User: The target is a bacterial GAF domain-containing protein. Where does my minibinder sit on it?

Target: MNGDLHGLVEECIDRLDRGALEADHLRELLAQIPRADNLVQDLLYLQCSTTSVTSQVLGVQFISGGQVQPEPDSVADFPYQSVLEAMRDGWRVVQFPNMALLLDEERTYGLGCEFILERRSNSNPQGGGTGC

Starting binder: GYVDVEVYLPQYEPAEAEARDARFSPEERREIRVAILPDPRDRSYTLRIFFPPGIRPPDEALFLFEFADGSQRWVRLQL

Here is the predicted structure of the unmutated complex.
Amino acid sequence: MNGDLHGLVEECIDRLDRGALEADHLRELLAQIPRADNLVQDLLYLQCSTTSVTSQVLGVQFISGGQVQPEPDSVADFPYQSVLEAMRDGWRVVQFPNMALLLDEERTYGLGCEFILERRSNSNPQGGGTGC
Amino acid sequence: GYVDVEVYLPQYEPAEAEARDARFSPEERREIRVAILPDPRDRSYTLRIFFPPGIRPPDEALFLFEFADGSQRWVRLQL
Repeated sequence: MNGDLHGLVEECIDRLDRGALEADHLRELLAQIPRADNLVQDLLYLQCSTTSVTSQVLGVQFISGGQVQPEPDSVADFPYQSVLEAMRDGWRVVQFPNMALLLDEERTYGLGCEFILERRSNSNPQGGGTGC
Repeated sequence: GYVDVEVYLPQYEPAEAEARDARFSPEERREIRVAILPDPRDRSYTLRIFFPPGIRPPDEALFLFEFADGSQRWVRLQL
């Protein structure tokens, strides 16, 4: 993602050095930059079997695009099967489970090991203009 | 009959739970009932899930939990 933007900026610099930079090159670059007022915070609540980011997801709540997401049809429709999968998909953990839960290892945690994750998403994916 | 599932919920007090797995028809979901029974151990609960005759409990299923603060979670339970 950032590599694509970085390469586009370097291309614009090269065109400028050659005297070939045109406004349309910059408009294409702008189309790749999300506007800050179009970004919304998404929240993902994951209840996991342990305090590990690799443990099984047992429960979920999902707020994306500014809306509570519709119910999954089955357990196979959970968007992620571990916190690590969510992290690989760009989610950032903002709250880890209480580490005191490790002191009661004989219990089934059920829904008690909750992670809260955030991600920013574009509420308007079209952006302001066209890339061409 | 019924199936008991023990859960530990240190952060949330459960208020209701209902079957929401697509393997159950809408009519079957209305007949599957969940009683939330407190356990003497702190923050522990027994979920007693009643299945009407003719419905065989699957190995796991999706439930919707509602907590006392109004929040909800989609939860897989091992049955």

Expert: It lies along the target strand around Val60 and reaches the neighbouring loops. All structures, and every gain or loss in binding, are computed rather than measured. Each trial alters the parent sequence, meaning the best design so far.

User: Describe the binding consequence of Q78P.

Expert: Improvement, as predicted. Gln78, in the binder's sixth strand, has no lasting contact, whereas proline rests against target Tyr109, plausibly because its ring suits an aromatic face. Binder Tyr8 and Gln11 gain hydrogen bonds to the target backbone, while Asp42 loses its bond to target Arg107. Pro78 is kept.

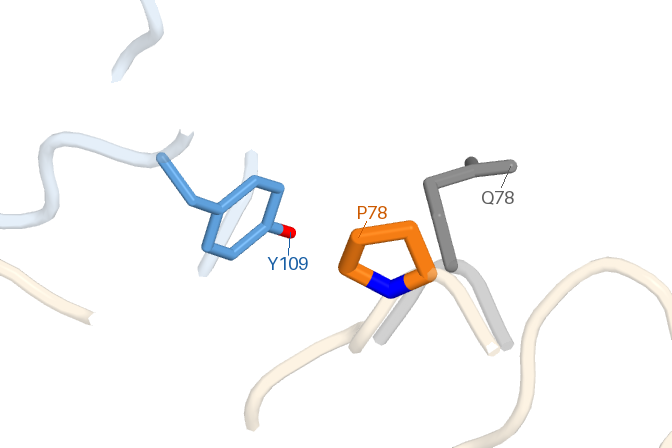
Q78P beside Tyr109, with the old side chain gray, the new one orange and target residues blue. Here and below, any dashes link polar atoms that lie close in one sampled model; a bond that most other predictions lack is treated as absent in the text.

User: True or false: E66H with F67Y would boost affinity.

Expert: True, predicted affinity goes up. In the binder's fifth strand, position 66 stays off the target, while Tyr67 grazes target Gln47 where phenylalanine has no stable contact. A hydroxyl may suit that polar neighbour, but neither substitution is tested alone. Both carry forward.

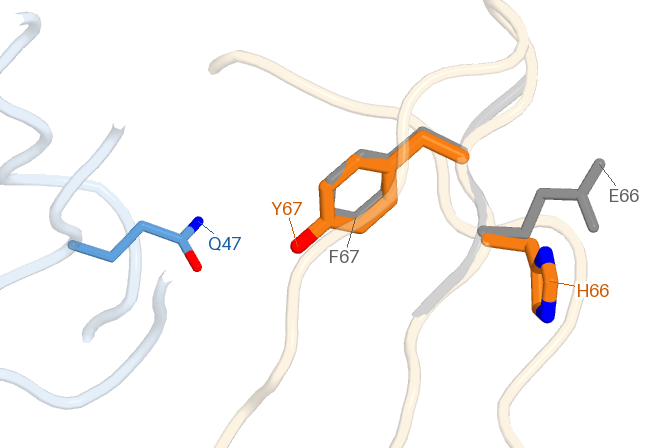
F67Y and E66H with target Gln47.

User: Classify A22V with P78R: enhancing, neutral or detrimental?

Expert: Detrimental, in the model. Binder loop residue 22 still bonds to the backbone of target Asp73, and Arg78 still meets target Tyr109. However, binder Tyr8 loses its backbone bonds to target Tyr109 and Leu111, which may outweigh new bonds elsewhere. The parent sequence stays.

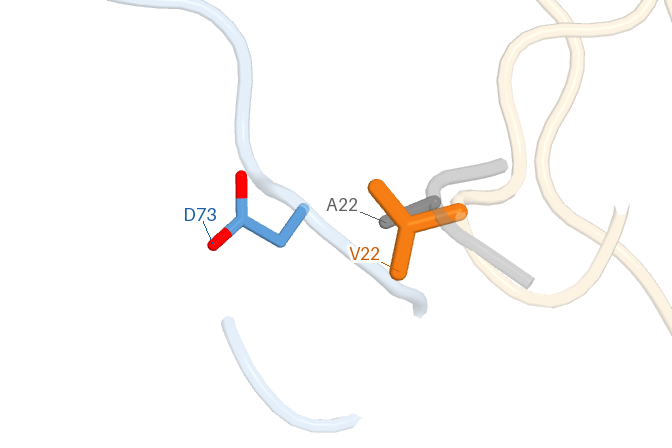
A22V beside target Asp73.

User: R41E, F65V and R73D: good idea or bad idea for binding?

Expert: Bad idea; predicted binding drops sharply, with no reliable placement of the binder. In the parent sequence, sixth-strand Arg73 lies against target Tyr45 and Gln47 and forms a salt bridge with Glu114. Aspartate would probably repel that glutamate, though the other substitutions may contribute.

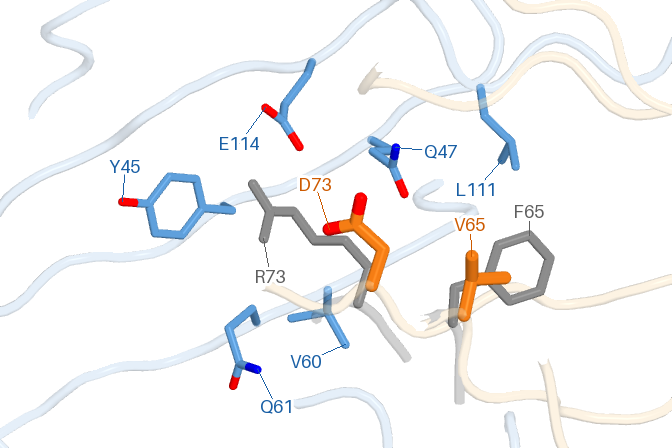
R73D and F65V on the earlier pose, with target Tyr45, Gln47, Leu111 and Glu114.

User: What comes of D4E, P14L and L62K?

Expert: Improvement, by prediction. Binder positions 4 and 14 stay clear of the target. Fifth-strand Lys62 retains leucine's packing against target Pro72, Ser74 and Phe78, adding a salt bridge to Glu71 and a hydrogen bond to the Pro72 backbone. Its greasy stem and charged tip seem suited to this mixed surface. All three are kept.

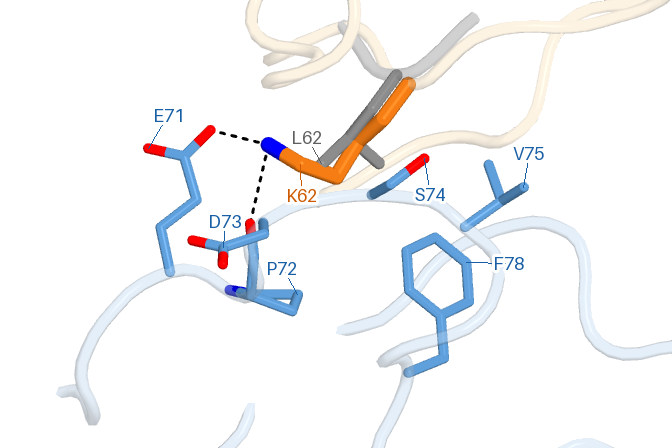
L62K with target Glu71, Pro72, Ser74 and Phe78.

User: True or false: L9V, E60K, L64F and Q72N together raise affinity.

Expert: False; expected affinity falls steeply, and the binding position becomes uncertain. Beforehand, binder Leu9 touches target Leu111, Glu60 meets target Val75, Leu64 skims target Glu71, and the Gln72 backbone bonds to target Gln61. These contacts single out no cause.

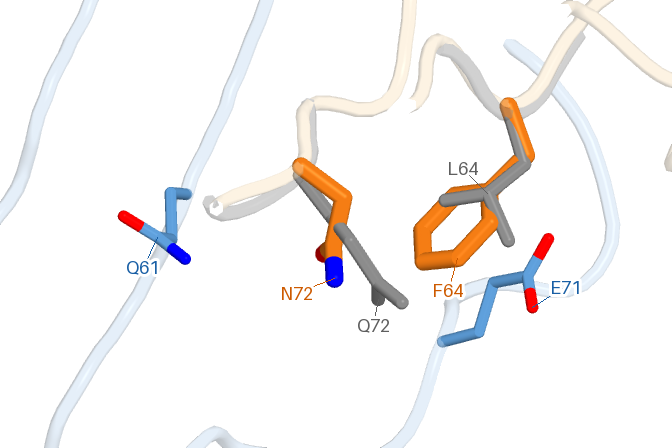
Q72N and L64F on the earlier pose, with target Gln61 and Glu71.

User: Are L9F, R20V and E60Y enhancing, neutral or detrimental?

Expert: Strongly detrimental in the prediction, which finds no dependable complex. Valine cannot reproduce the salt bridge from binder loop residue Arg20 to target Glu71. The new aromatic rings might also crowd target Leu111 and Val75.

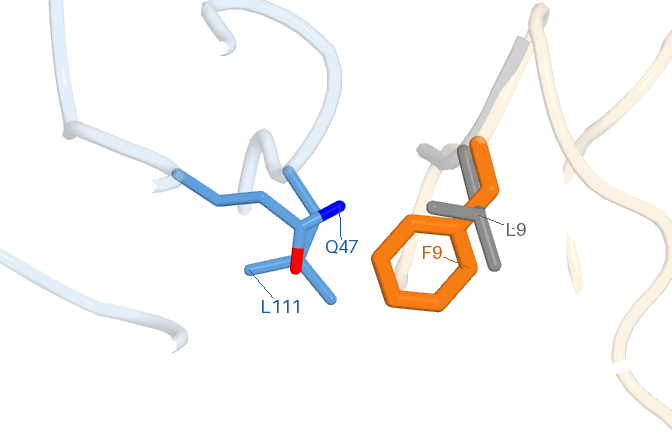
L9F on the earlier pose, with target Gln47 and Leu111.

User: R23K plus R76M: good idea or bad?

Expert: Bad idea; modelled binding plunges, leaving no trustworthy arrangement. Binder Arg23 only brushes the target, but sixth-strand Arg76 lies against target Gln56, Leu58, Val75 and Phe78 and hydrogen-bonds to Gln81 and the Val57 backbone. Methionine lacks those hydrogen-bond donors, making it the likelier cause.

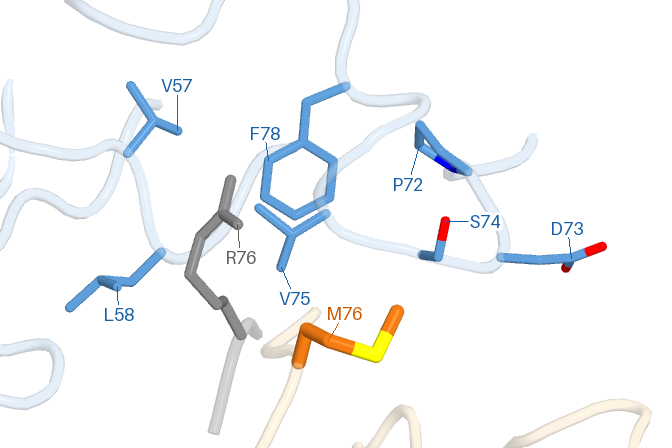
R76M with target Val57, Leu58, Val75 and Phe78.

User: Give me a verdict on V7W with R76M.

Expert: Decline, and a large predicted one, without a settled binding position. First-strand Val7 touches target Leu111 in the parent sequence, so added bulk could matter. Losing binder Arg76 is shared with the previous trial, which strengthens that suspicion without proving it.

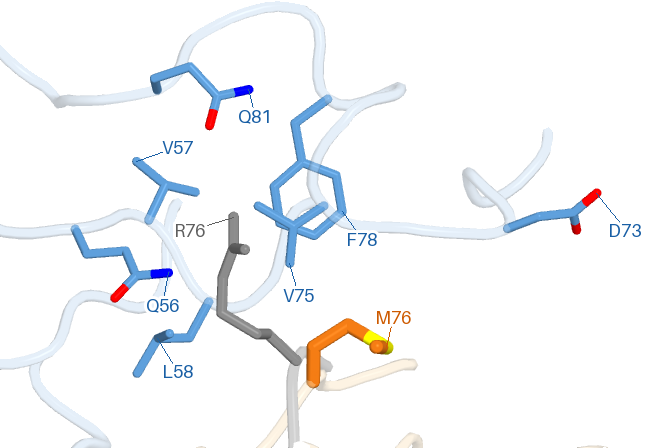
R76M with target Gln56, Val57, Leu58, Phe78 and Gln81.

User: True or false: V7W, R20Y, R23S and R76Y would strengthen binding.

Expert: False; computed affinity goes far down, and the binder shifts. Its Trp7 still reaches target Leu111, but Tyr20 loses the salt bridge to target Glu71. Binder Tyr76 keeps the backbone pairing with target Leu58, yet bonds to Pro72 instead of Val57 and Gln81. The binder's first strand also loses backbone bonds to target Tyr109 and Leu111.

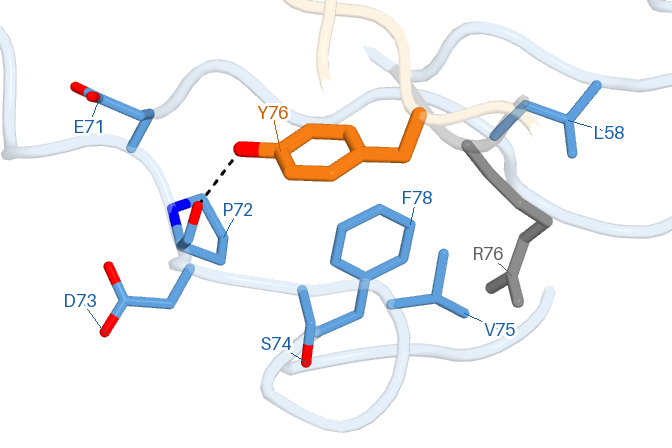
R76Y with target Leu58, Pro72, Ser74, Val75 and Phe78.

User: How would you classify Y8E with R73V?

Expert: Severely detrimental, as modelled, with no convincing fit. Valine cannot supply binder Arg73's salt bridge to target Glu114 or its hydrogen bond to Gln61. Binder Tyr8 bonds through its backbone, so glutamate's effect there is less clear, though it may favor a strand less.

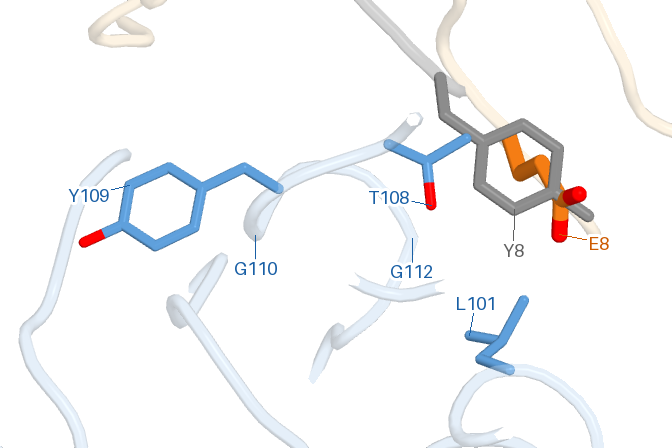
Y8E with target Leu101, Tyr109 and Gly112.

User: Y8N, L9E and W74I: a good idea for binding?

Expert: A bad one; predicted binding is much weaker and the placement unresolved. Sixth-strand Trp74 normally spreads across target Val60, Phe62, Gln69 through Pro72, and Phe78. Isoleucine probably cannot fill that space, although the accompanying substitutions may share the blame.

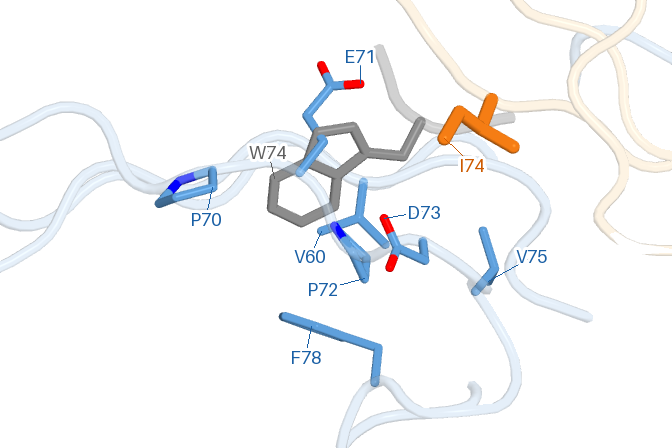
W74I with target Val60, Pro70, Pro72 and Phe78.

User: Sum up Q11F.

Expert: Decline, predicted to be large. Binder loop residue Gln11 hydrogen-bonds to the backbone of target Gly112, whereas phenylalanine merely skims Gly112 and Asn98. Binder Glu6 and Tyr67 also lose bonds to target Tyr109 and Gln47, respectively. This lone substitution suggests that the polar amide matters.

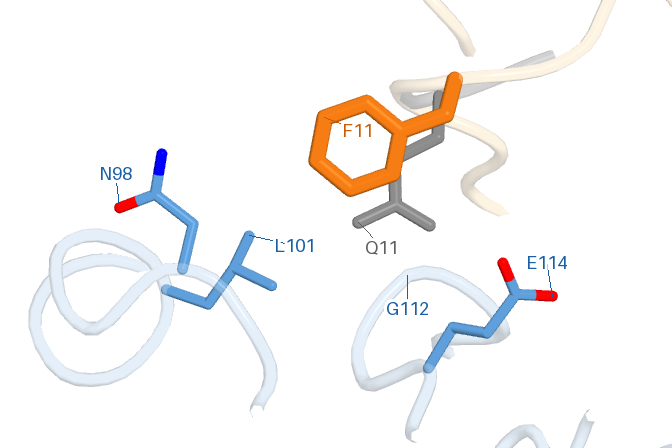
Q11F with target Asn98, Leu101, Gly112 and Glu114.

User: True or false: Y8R, R23F and Q72I would boost affinity.

Expert: False; modelled affinity drops greatly, and no clear complex emerges. In the parent sequence, Tyr8 and Gln72 bond to the target through their backbones and Arg23 hardly reaches it, so the contacts do not explain this result.

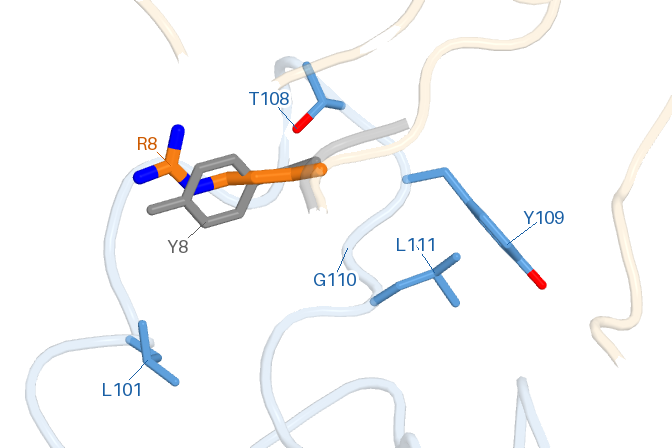
Y8R on the earlier pose, with target Leu101, Tyr109 and Leu111.

User: Classify G1S, L9D, R23A and I36V: enhancing, neutral or detrimental?

Expert: Enhancing, by prediction. Binder Asp9 lies against target Leu111 as leucine does, while Ser1, Ala23 and Val36 make no lasting contact. Binder Pro10 and Gln11 gain packing against target Leu101, and Asp42 gains a salt bridge to target Arg107, though hydrogen bonds to target Ser74 and Gln47 disappear. The benefit may be indirect, and all four carry forward.

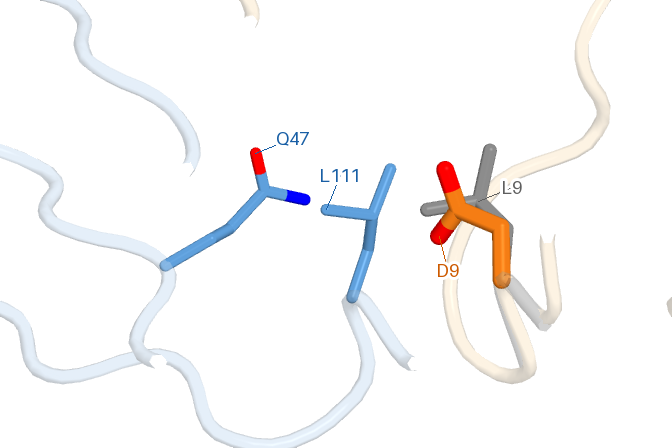
L9D with target Gln47 and Leu111.

User: Y12L, A22R and P78V: good idea or bad?

Expert: Bad idea; expected binding falls heavily, with no credible placement. Leucine lacks the hydroxyl with which binder Tyr12 presumably bonds to target Glu114. The other substitutions may disturb packing against target Asp73 and Tyr109.

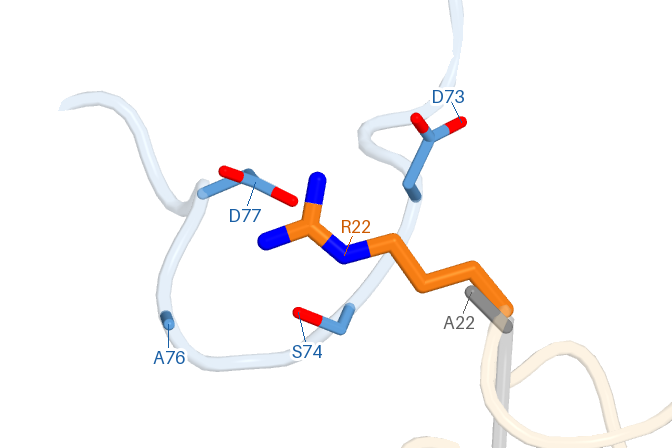
A22R on the earlier pose, with target Asp73, Ser74, Ala76 and Asp77.

User: A verdict on A22P alone?

Expert: Decline, a steep one in the model, with the binder's position in doubt. Binder Ala22 pairs backbone to backbone with target Asp73. Proline has no amide hydrogen and restricts the loop's shape, either of which could break that pairing.

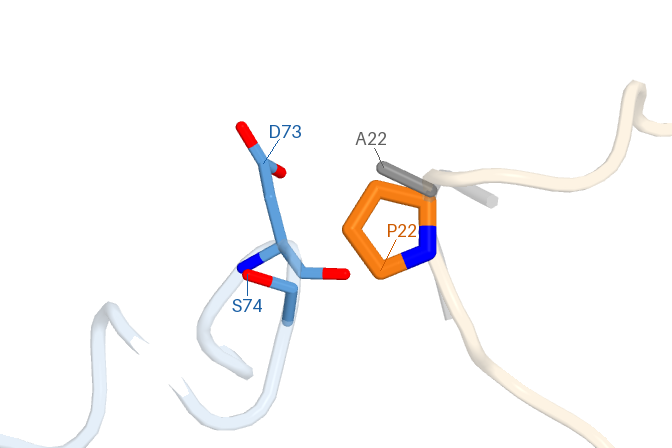
A22P on the earlier pose, with target Asp73 and Ser74.

User: True or false: Y67F with W74Y would improve affinity.

Expert: False; predicted affinity is far lower, and no reliable complex forms. Binder Tyr67 only grazes target Gln47 and Leu111, and earlier designs dock with phenylalanine there. Suspicion therefore falls on position 74, where tyrosine's smaller ring may cover less of the target than tryptophan.

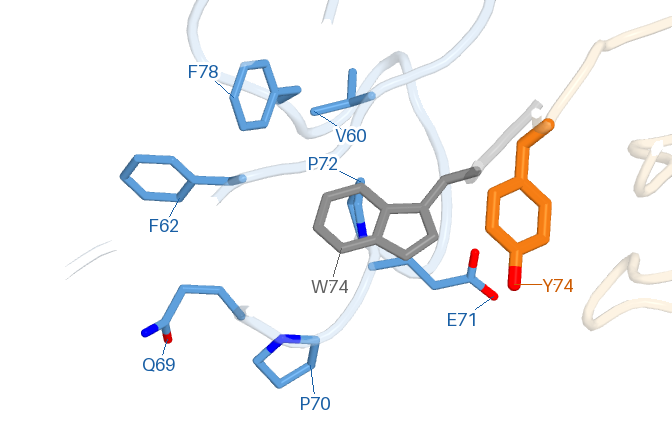
W74Y with target Val60, Phe62, Pro70, Pro72 and Phe78.

User: Which design comes out best overall?

Expert: The one carrying G1S, D4E, L9D, P14L, R23A, I36V, L62K, E66H, F67Y and Q78P. It is predicted to bind far better than the start, with a confidently modelled interface.

Final binder: SYVEVEVYDPQYELAEAEARDAAFSPEERREIRVAVLPDPRDRSYTLRIFFPPGIRPPDEAKFLFHYADGSQRWVRLPL

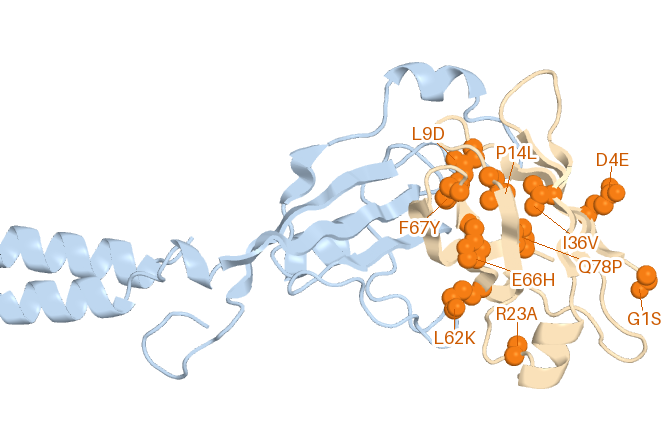
The final complex, with the target pale blue, the binder pale orange and side chains that differ from the start as orange spheres.

User: What does this target want from a binder?

Expert: The predictions favor a strand that pairs with the backbone of target Leu58 and Val60. On it, they favor Arg73 to meet target Glu114, Trp74 to cover the patch around target Phe62 and Pro72, Arg76 to combine packing with hydrogen bonds, and Pro78 against target Tyr109.

Around that strand, they favor positive side chains at binder positions 20 and 62 near target Glu71, hydrogen-bonding Gln11 and Tyr12, and a small residue with a free backbone amide at 22. The binder's first strand does best when paired with target Tyr109 and Leu111, while binder position 9 tolerates aspartate and 23 tolerates alanine.

The clearest things to avoid in the binder are proline at 22 and phenylalanine at 11, each tested alone. Replacing Tyr8, Arg20, Arg73, Trp74 or Arg76 also accompanies large predicted losses, though always alongside other substitutions.